# Reading a nanobody interface, edit by edit

The starting design was a nanobody (VHH) modelled with all three of its binding loops, the CDRs, against a putative Fis-family transcriptional regulator from Kangiella.

Target, possibly a single domain: MTKTDKKTEKLIVKTLTDACHVLTDSVEGFEWLTHFVDYDAFPQSLEIVCIFDTEDSLSKALQEHQDSFIGSVISDKLQSINVPLKNHAKQINFDSEEACEKEHKGNWARRFLSQ

Starting binder: QVQLVESGGGLVQAGGSLRLSCAASGNIYSVNVWGWYRQTPGSQRELVATILIIFPFKAGNTNYVDSVKGRFTISGDNAKNTVYLQMSSLKPEDTAVYYCNLDLKKSRNTNSDSYWGQGTQVTVSS

Backbone model:
Amino acid sequence: MTKTDKKTEKLIVKTLTDACHVLTDSVEGFEWLTHFVDYDAFPQSLEIVCIFDTEDSLSKALQEHQDSFIGSVISDKLQSINVPLKNHAKQINFDSEEACEKEHKGNWARRFLSQ
Amino acid sequence: QVQLVESGGGLVQAGGSLRLSCAASGNIYSVNVWGWYRQTPGSQRELVATILIIFPFKAGNTNYVDSVKGRFTISGDNAKNTVYLQMSSLKPEDTAVYYCNLDLKKSRNTNSDSYWGQGTQVTVSS
């Protein structure tokens, strides 16, 4: 990680922390989010994974088109630090604690990292 | 580049305790995986414990090899870029060189930068 990459990573973490607080307050069942990034292919490699508590709350949010709202909150905040998300549909993904519990016994390392 | 420095190894009587530490230099990605491995001469390195850290939002997920469950605890201190292995109820078969591993995850599948420490000896006498 270069000096520039370290600075960018700190800005992304701060910005996504702010976005997460907005989303937990605004979207029922929204729990947390995280990101993955390869700075050799930035910004296209930036992926945000949004985690809901249950499959029911996630399904309800998607039925109510809250994925568009979530995408706009994240994209607007990242744009403010000059990190454009050009392909929201591929760069913002959804999951749940319940699915992780059912499929990987709550082990996010196995679920995220092909383990 | 990231460098890992292990500490806390040594000689201990069976039934005793040790705490291993591993400190990383530099900043790390939001999603990162630490591992403790051990190796005896003539054998492959064996996984002991892992912790997935997802700061600032999520507490780490931990996993252990069956032979250490209930006796060893892996934990992290994100402010210090450090992970620990608390080893209790030590047995002679826990004698090994213990290695720290850090995977900095660039993607959910395969792209990672992997780093290893030089190891610290743990010797458990009967």
């Amino acid at each position: 990680m270069t000096k520039t990459d370290k600075k960018t990573e700190k800005l992304i973490v701060k910005t996504l922390t702010d976005a997460c607080h907005v989303l937990t307050d605004s979207v029922e069942g929204f729990e947390w989010l995280t990101h993955f990034v390869d700075y050799d292919a930035f910004p296209q490699s930036l992926e945000i994974v949004c985690i809901f508590d249950t499959e029911d709350s996630l399904s309800k949010a998607l039925q109510e088109h809250q994925d568009s709202f979530i995408g706009s909150v994240i994209s607007d905040k990242l744009q403010s630090i000059n990190v454009p998300l050009k392909n929201h549909a591929k760069q913002i993904n959804f999951d749940s604690e319940e699915a992780c519990e059912k499929e990987h016994k709550g082990n996010w390392a196995r679920r995220f990292l092909s383990q | 580049q990231v460098q890992l420095v292990e500490s806390g190894g040594g000689l201990v009587q069976a039934g005793g305790s040790l705490r291993l530490s591993c400190a990383a230099s530099g900043n790390i990605y939001s999603v990162n995986v630490w591992g403790w491995y051990r190796q005896t001469p003539g054998s492959q390195r064996e996984l002991v414990a892992t912790i997935l850290i997802i700061f600032p939002f999520k507490a780490g997920n931990t996993n252990y090899v069956d032979s250490v469950k209930g006796r060893f605890t892996i934990s992290g201190d994100n402010a210090k870029n450090t992970v620990y292995l608390q080893m209790s109820s030590l047995k002679p078969e826990d004698t090994a060189v213990y290695y720290c591993n850090l995977d900095l995850k660039k993607s959910r599948n395969t792209n990672s930068d992997s780093y290893w420490g030089q190891g610290t000896q743990v010797t458990v006498s009967s």

Residues are numbered sequentially along each chain, not by an antibody scheme. All structures were predicted, and each edit's effect was inferred from the computed interface rather than measured.

In CDR1, binder V31 rested on target strand residues T34 and F36. In CDR2, binder L52, I54 and F57 covered a largely nonpolar surface including target W32, W108 and F112, while binder K58 formed a salt bridge with target E97. In CDR3, binder K105 and R108 lay against target F36, and binder K106 paired its backbone with that of target V37.

Each candidate was compared with the incumbent, the best design up to that point, and its edits were carried forward only if it replaced that design.

## 1. V31→G and V33→L

In CDR1, V31 sat on target T34 and F36, while V33 grazed target L113. The pair of edits was strongly disfavored by the calculation, which found no reliable pose. Glycine may have removed useful packing and loosened the loop, though leucine could also have been responsible.

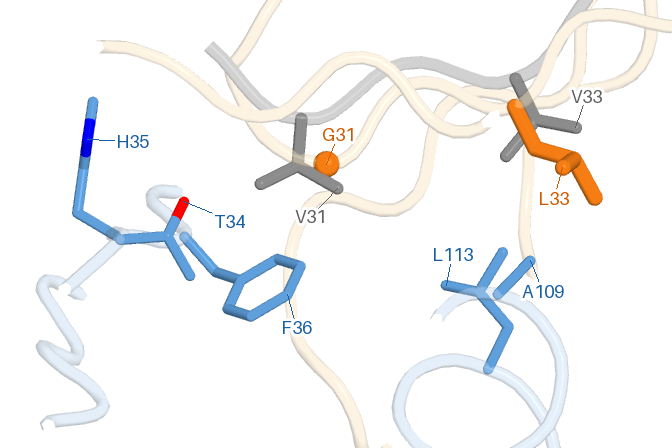
V31→G and V33→L near target T34, F36 and L113, with old side chains gray, new ones orange and target residues blue. These views use one predicted model apiece and draw its polar contacts as dashes; a bond that most other predictions lack is treated as absent in the text.

## 2. S107→L

This CDR3 serine only brushed target F36. Its replacement was predicted to be highly deleterious, and the binder could not be placed with confidence. A residue with little contact can still occupy a tight space, and leucine was perhaps too bulky.

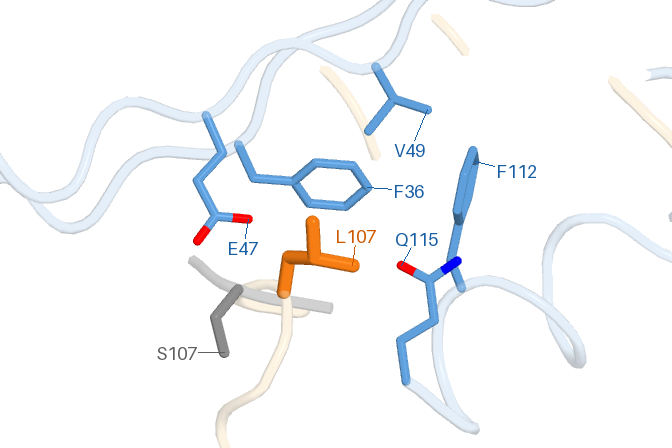
S107→L near target F36, E47 and V49.

## 3. P56→H and S107→I

P56 in CDR2 lightly touched target helix residues V13 and T17, as S107 did target F36. Predicted binding was greatly reduced, with no dependable pose. A second large hydrophobic residue at 107 may have repeated leucine's problem, but losing proline's rigidity was another possible cause.

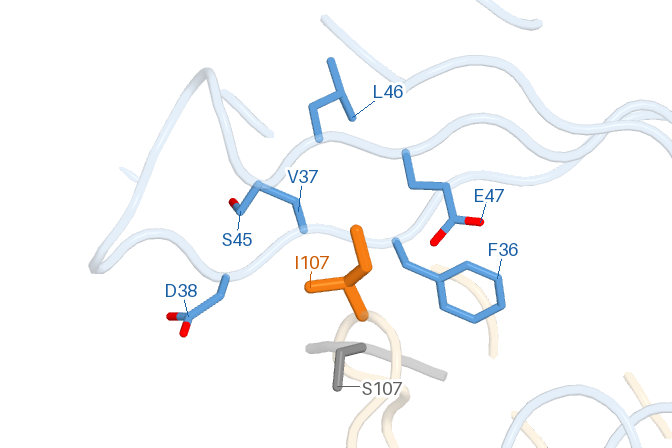
S107→I near target F36, D38 and E47.

## 4. L52→I, K106→V and N109→D

L52 in CDR2 lay on target W108 and A109. In CDR3, K106 bonded to the backbone of target V37 and formed a salt bridge with target D38, while N109 skimmed target F112 and L113. The candidate was predicted to destabilize the complex severely, leaving its geometry uncertain. Removing a positive charge and adding a negative one may have suited this acidic region poorly.

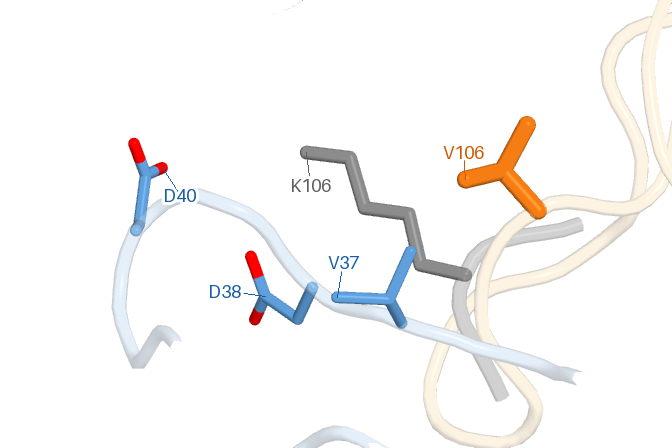
K106→V near target V37, D38 and D40.

## 5. L52→I

Here the leucine on target W108 and A109 was edited alone. The calculation disfavored it. Isoleucine kept both partners and reached target F112, although binder Y29 lost target Y39. The local contacts did not explain the result; branching closer to the backbone may have fitted less comfortably.

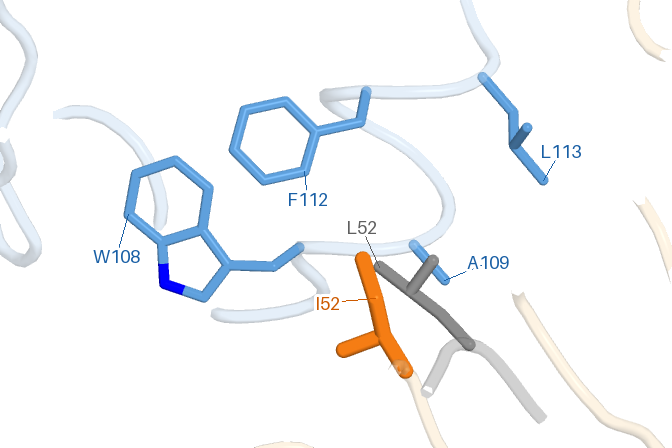
L52→I against target W108, A109 and F112.

## 6. N109→Q

N109 in CDR3 made only glancing contact with target F112 and L113. Lengthening it by one carbon was predicted to weaken binding. Glutamine found no steady partner, and binder F57 lost its packing on target W32. Why that distant contact changed was unclear.

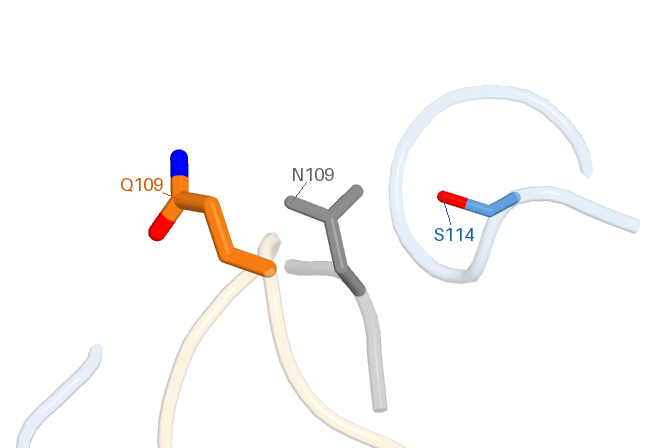
N109→Q near target S114.

## 7. G26→K, K105→D and R108→K

G26 in CDR1 scarcely reached target K6. In CDR3, K105 lay on target F36 and L113, while R108 covered target F36, V49 and F112 and paired with target E47. Together the edits were predicted to be very deleterious, and no convincing pose emerged. Repulsion from target K6, the charge reversal and the loss of arginine's broad end group were all plausible causes.

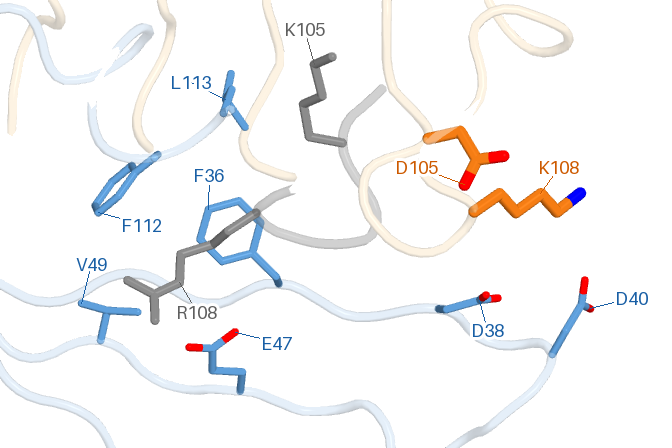
R108→K and K105→D, laid onto the incumbent's pose, near target F36, E47 and L113.

## 8. L52→F and R108→G

These edits replaced the leucine on target W108 and A109 and the arginine spanning target F36, E47, V49 and F112. Predicted binding fell sharply, and the binder had no trustworthy placement. Phenylalanine may have crowded the target's helix, or glycine may have left its strands uncovered.

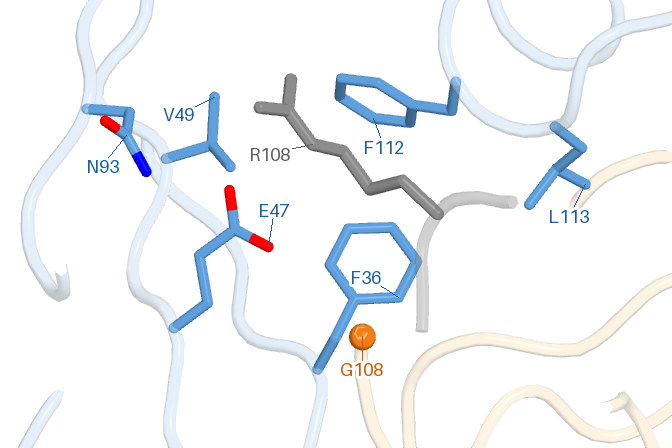
R108→G, laid onto the incumbent's pose, near target F36, E47 and V49.

## 9. S30→H and F55→P

S30 in CDR1 lay at the fringe of target E9, T34 and H35, and F55 in CDR2 grazed target V13. The candidate was favored by the calculation and became the incumbent. Histidine hydrogen-bonded to target T34 and packed against target H35, while proline still hardly touched the target. The gain could have come from the new contacts, a stiffer CDR2, or both.

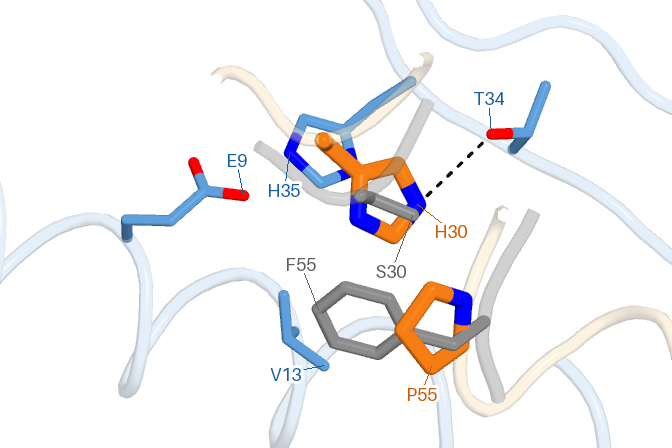
S30→H and F55→P near target V13, T34 and H35.

## 10. I54→A

In the incumbent, I54 of CDR2 rested on target W32 and F112. Trimming it was predicted to strengthen binding, and the edit was kept. Alanine settled on target T34, which now hydrogen-bonded to the backbones of binder A54 and P55. The smaller side chain probably let the loop approach the strand, outweighing some lost packing on the neighboring target helix.

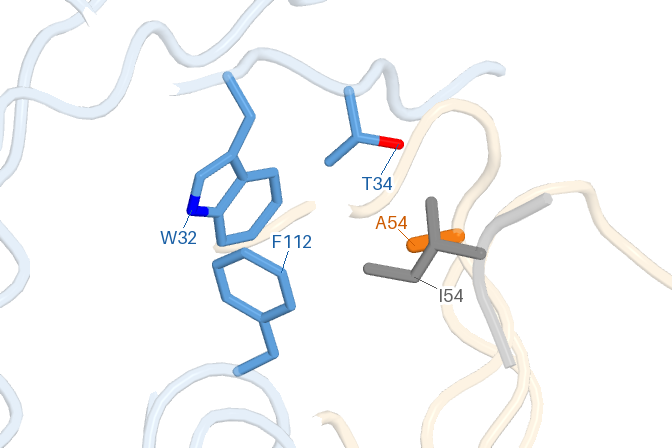
I54→A beside target W32, T34 and F112.

## 11. V31→I, P56→R and S107→T

V31 contacted target F36, P56 now nestled against target T17 and L33, and S107 hydrogen-bonded to target E47. The calculation strongly disfavored this candidate and gave no reliable pose. All three edits added bulk, and a long, charged arginine seemed a poor match for proline's largely nonpolar site, though its effect was not isolated.

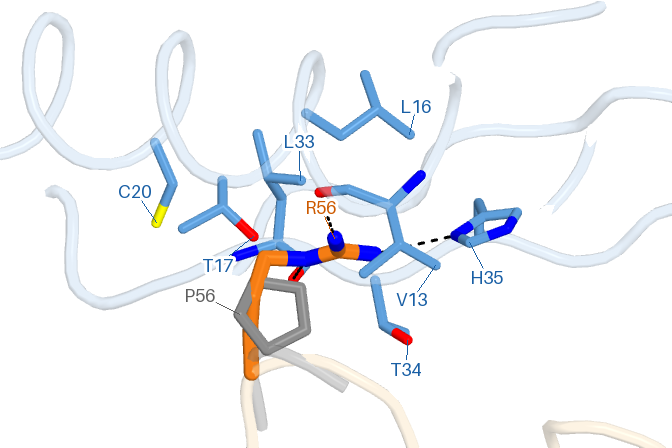
P56→R near target V13, T17 and L33.

## 12. K58→L and S107→T

K58 in CDR2 lay along target W32, its salt bridge now with target E31, while S107 bonded to target E47. Predicted binding was reduced. Leucine made no lasting contact, and threonine lost the hydrogen bond despite retaining a hydroxyl. Either the missing charge or the extra methyl group could have been costly.

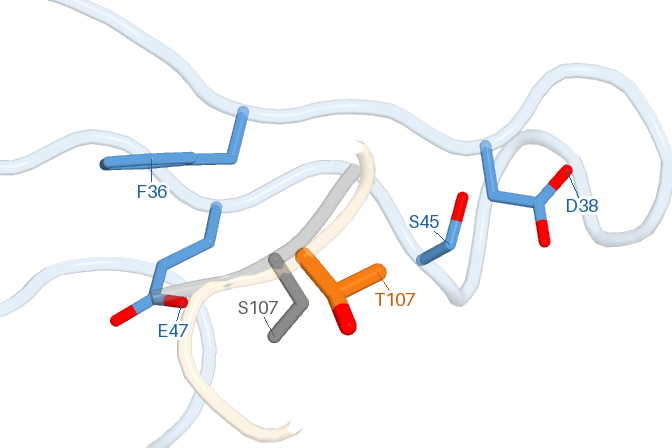
S107→T near target F36, S45 and E47.

## 13. L52→W and S107→D

L52 sat against target W108, A109 and F112, and S107 was bonded to target E47. The edits were predicted to destabilize the complex greatly. Tryptophan reached toward target W32 and T34, and binder H30 and A54 lost their hydrogen bonds to that threonine. Aspartate made no bond to target E47. The large ring may have displaced the loops, and the two acids may have repelled each other.

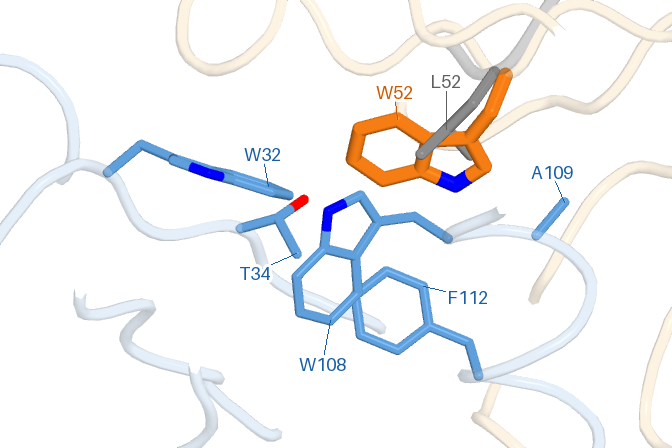
L52→W among target W32, T34, W108 and F112.

## 14. H30→R

H30 in CDR1 hydrogen-bonded to target E9, T34 and H35. This single edit was predicted to weaken binding substantially. Arginine lost those bonds and merely brushed target E9 and V37. It was probably too long for the site, even with an opposite charge nearby.

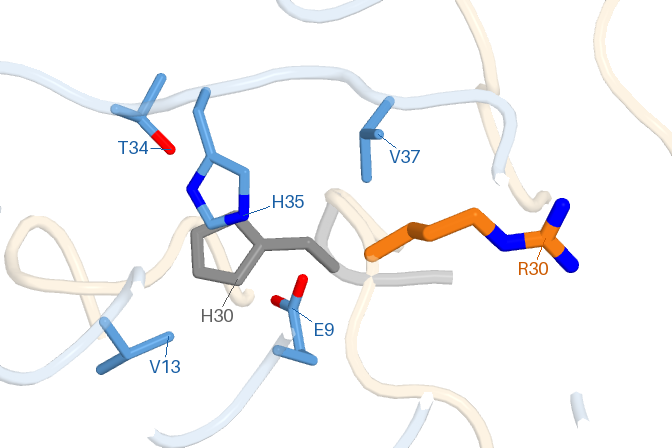
H30→R near target E9, T34 and H35.

## 15. H30→S, F57→V and D103→Q

H30 held the same polar network, F57 in CDR2 lay on target W32, and D103 in CDR3 touched target L113. The combination was predicted to be beneficial and became the incumbent. The restored serine hydrogen-bonded to the backbone of target V37, and binder Y29 gained packing on target M1, E9 and V37. Valine contacted target C20 and W32, while glutamine stayed on target L113. Binder K106 lost its salt bridge. Smaller side chains may have seated the loops better, or a neutral amide may have suited the target's leucine; no edit could be credited alone.

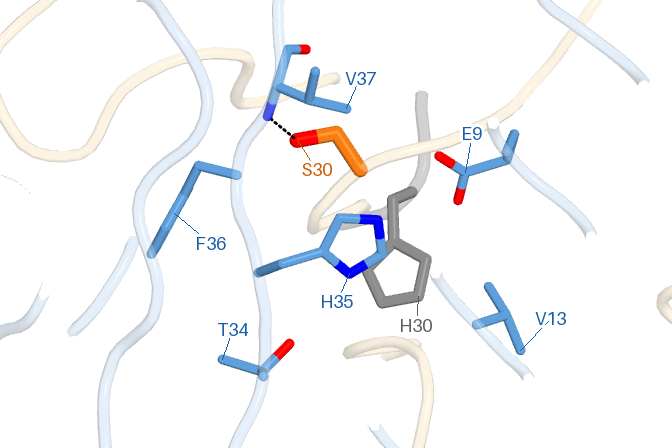
H30→S near target E9, H35 and V37.

## 16. V57→I and R108→N

V57 touched target C20 and W32, and R108 stretched across target F36, E47, V49 and N93. Predicted binding was essentially unchanged, so the incumbent stayed. Isoleucine retained valine's partners, and asparagine preserved both the packing on target F36 and the backbone hydrogen bond to target E47. Arginine's charge therefore seemed dispensable here, unless the two edits offset each other.

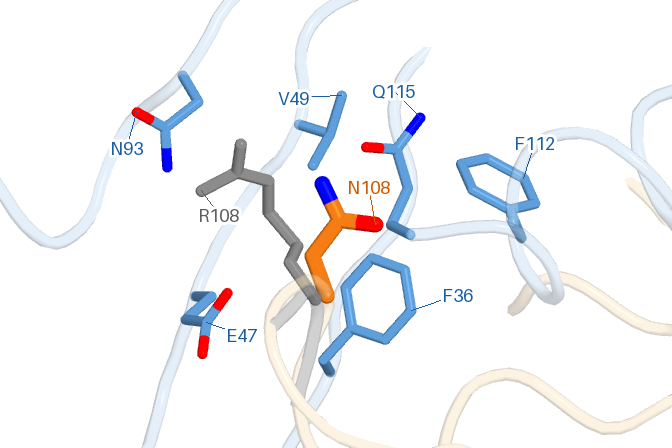
R108→N near target F36, E47, V49 and N93.

## 17. N27→L, S30→D and K58→R

N27 in CDR1 touched target M1 and hydrogen-bonded to target K6, S30 bonded to the backbone of target V37, and K58 engaged target W32 and E97. The candidate was heavily disfavored by the calculation. Arginine kept lysine's contacts, but leucine offered only packing, and aspartate lost serine's hydrogen bond. Binder Y29 also slipped off target V37. The likelier trouble was in CDR1, with two bonds gone and an acid placed near target E9.

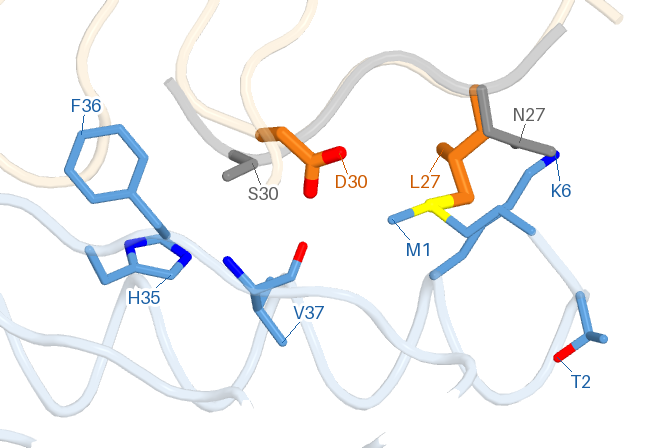
S30→D and N27→L near target M1, K6 and V37.

## The resulting design

Candidate 15 was the best overall, with predicted binding greatly improved over the start and a confidently modelled interface. It carried I54→A, F55→P, F57→V and D103→Q, position 30 having returned to serine.

Final binder: QVQLVESGGGLVQAGGSLRLSCAASGNIYSVNVWGWYRQTPGSQRELVATILIAPPVKAGNTNYVDSVKGRFTISGDNAKNTVYLQMSSLKPEDTAVYYCNLQLKKSRNTNSDSYWGQGTQVTVSS

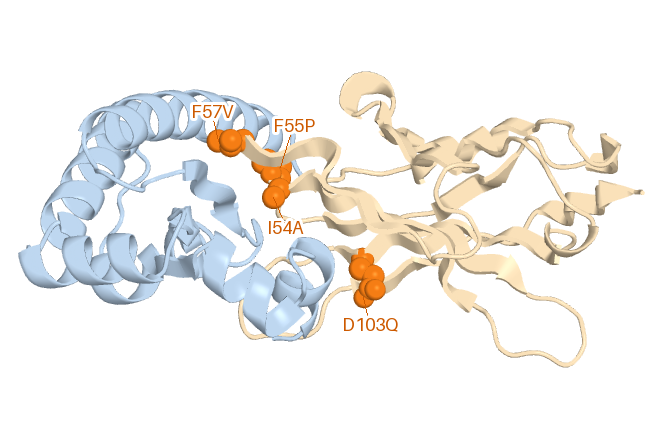
The final complex, with the target pale blue, the binder pale orange and side chains that differ from the start as orange spheres.

## What this target wants from a binder

The predictions favored a compact CDR2. Alanine at binder position 54, the only improvement traced to a single edit, and proline at 55 presented their backbones to target T34 and H35. Proline at 56 and a modest aliphatic residue at 57 covered the adjoining nonpolar surface. Leucine at 52 suited target W108, A109 and F112, and a long, positive side chain at 58 matched target W32 and E97.

In CDR1, the favored designs had tyrosine at 29, valine at 31 and a serine or histidine able to donate a hydrogen bond at 30. In CDR3, they kept binder K105 on target F36 and a small serine at 107 near target E47. The final model also retained backbone hydrogen bonds from positions 106 and 108, the latter tolerating asparagine.

The calculations argued directly against arginine at 30, isoleucine at 52, leucine at 107 and glutamine at 109. With less certainty, because the edits came in combinations, they disfavored aromatics at 52, replacing proline at 56, glycine at 31 or 108, and aspartate at 30, 105, 107 or 109.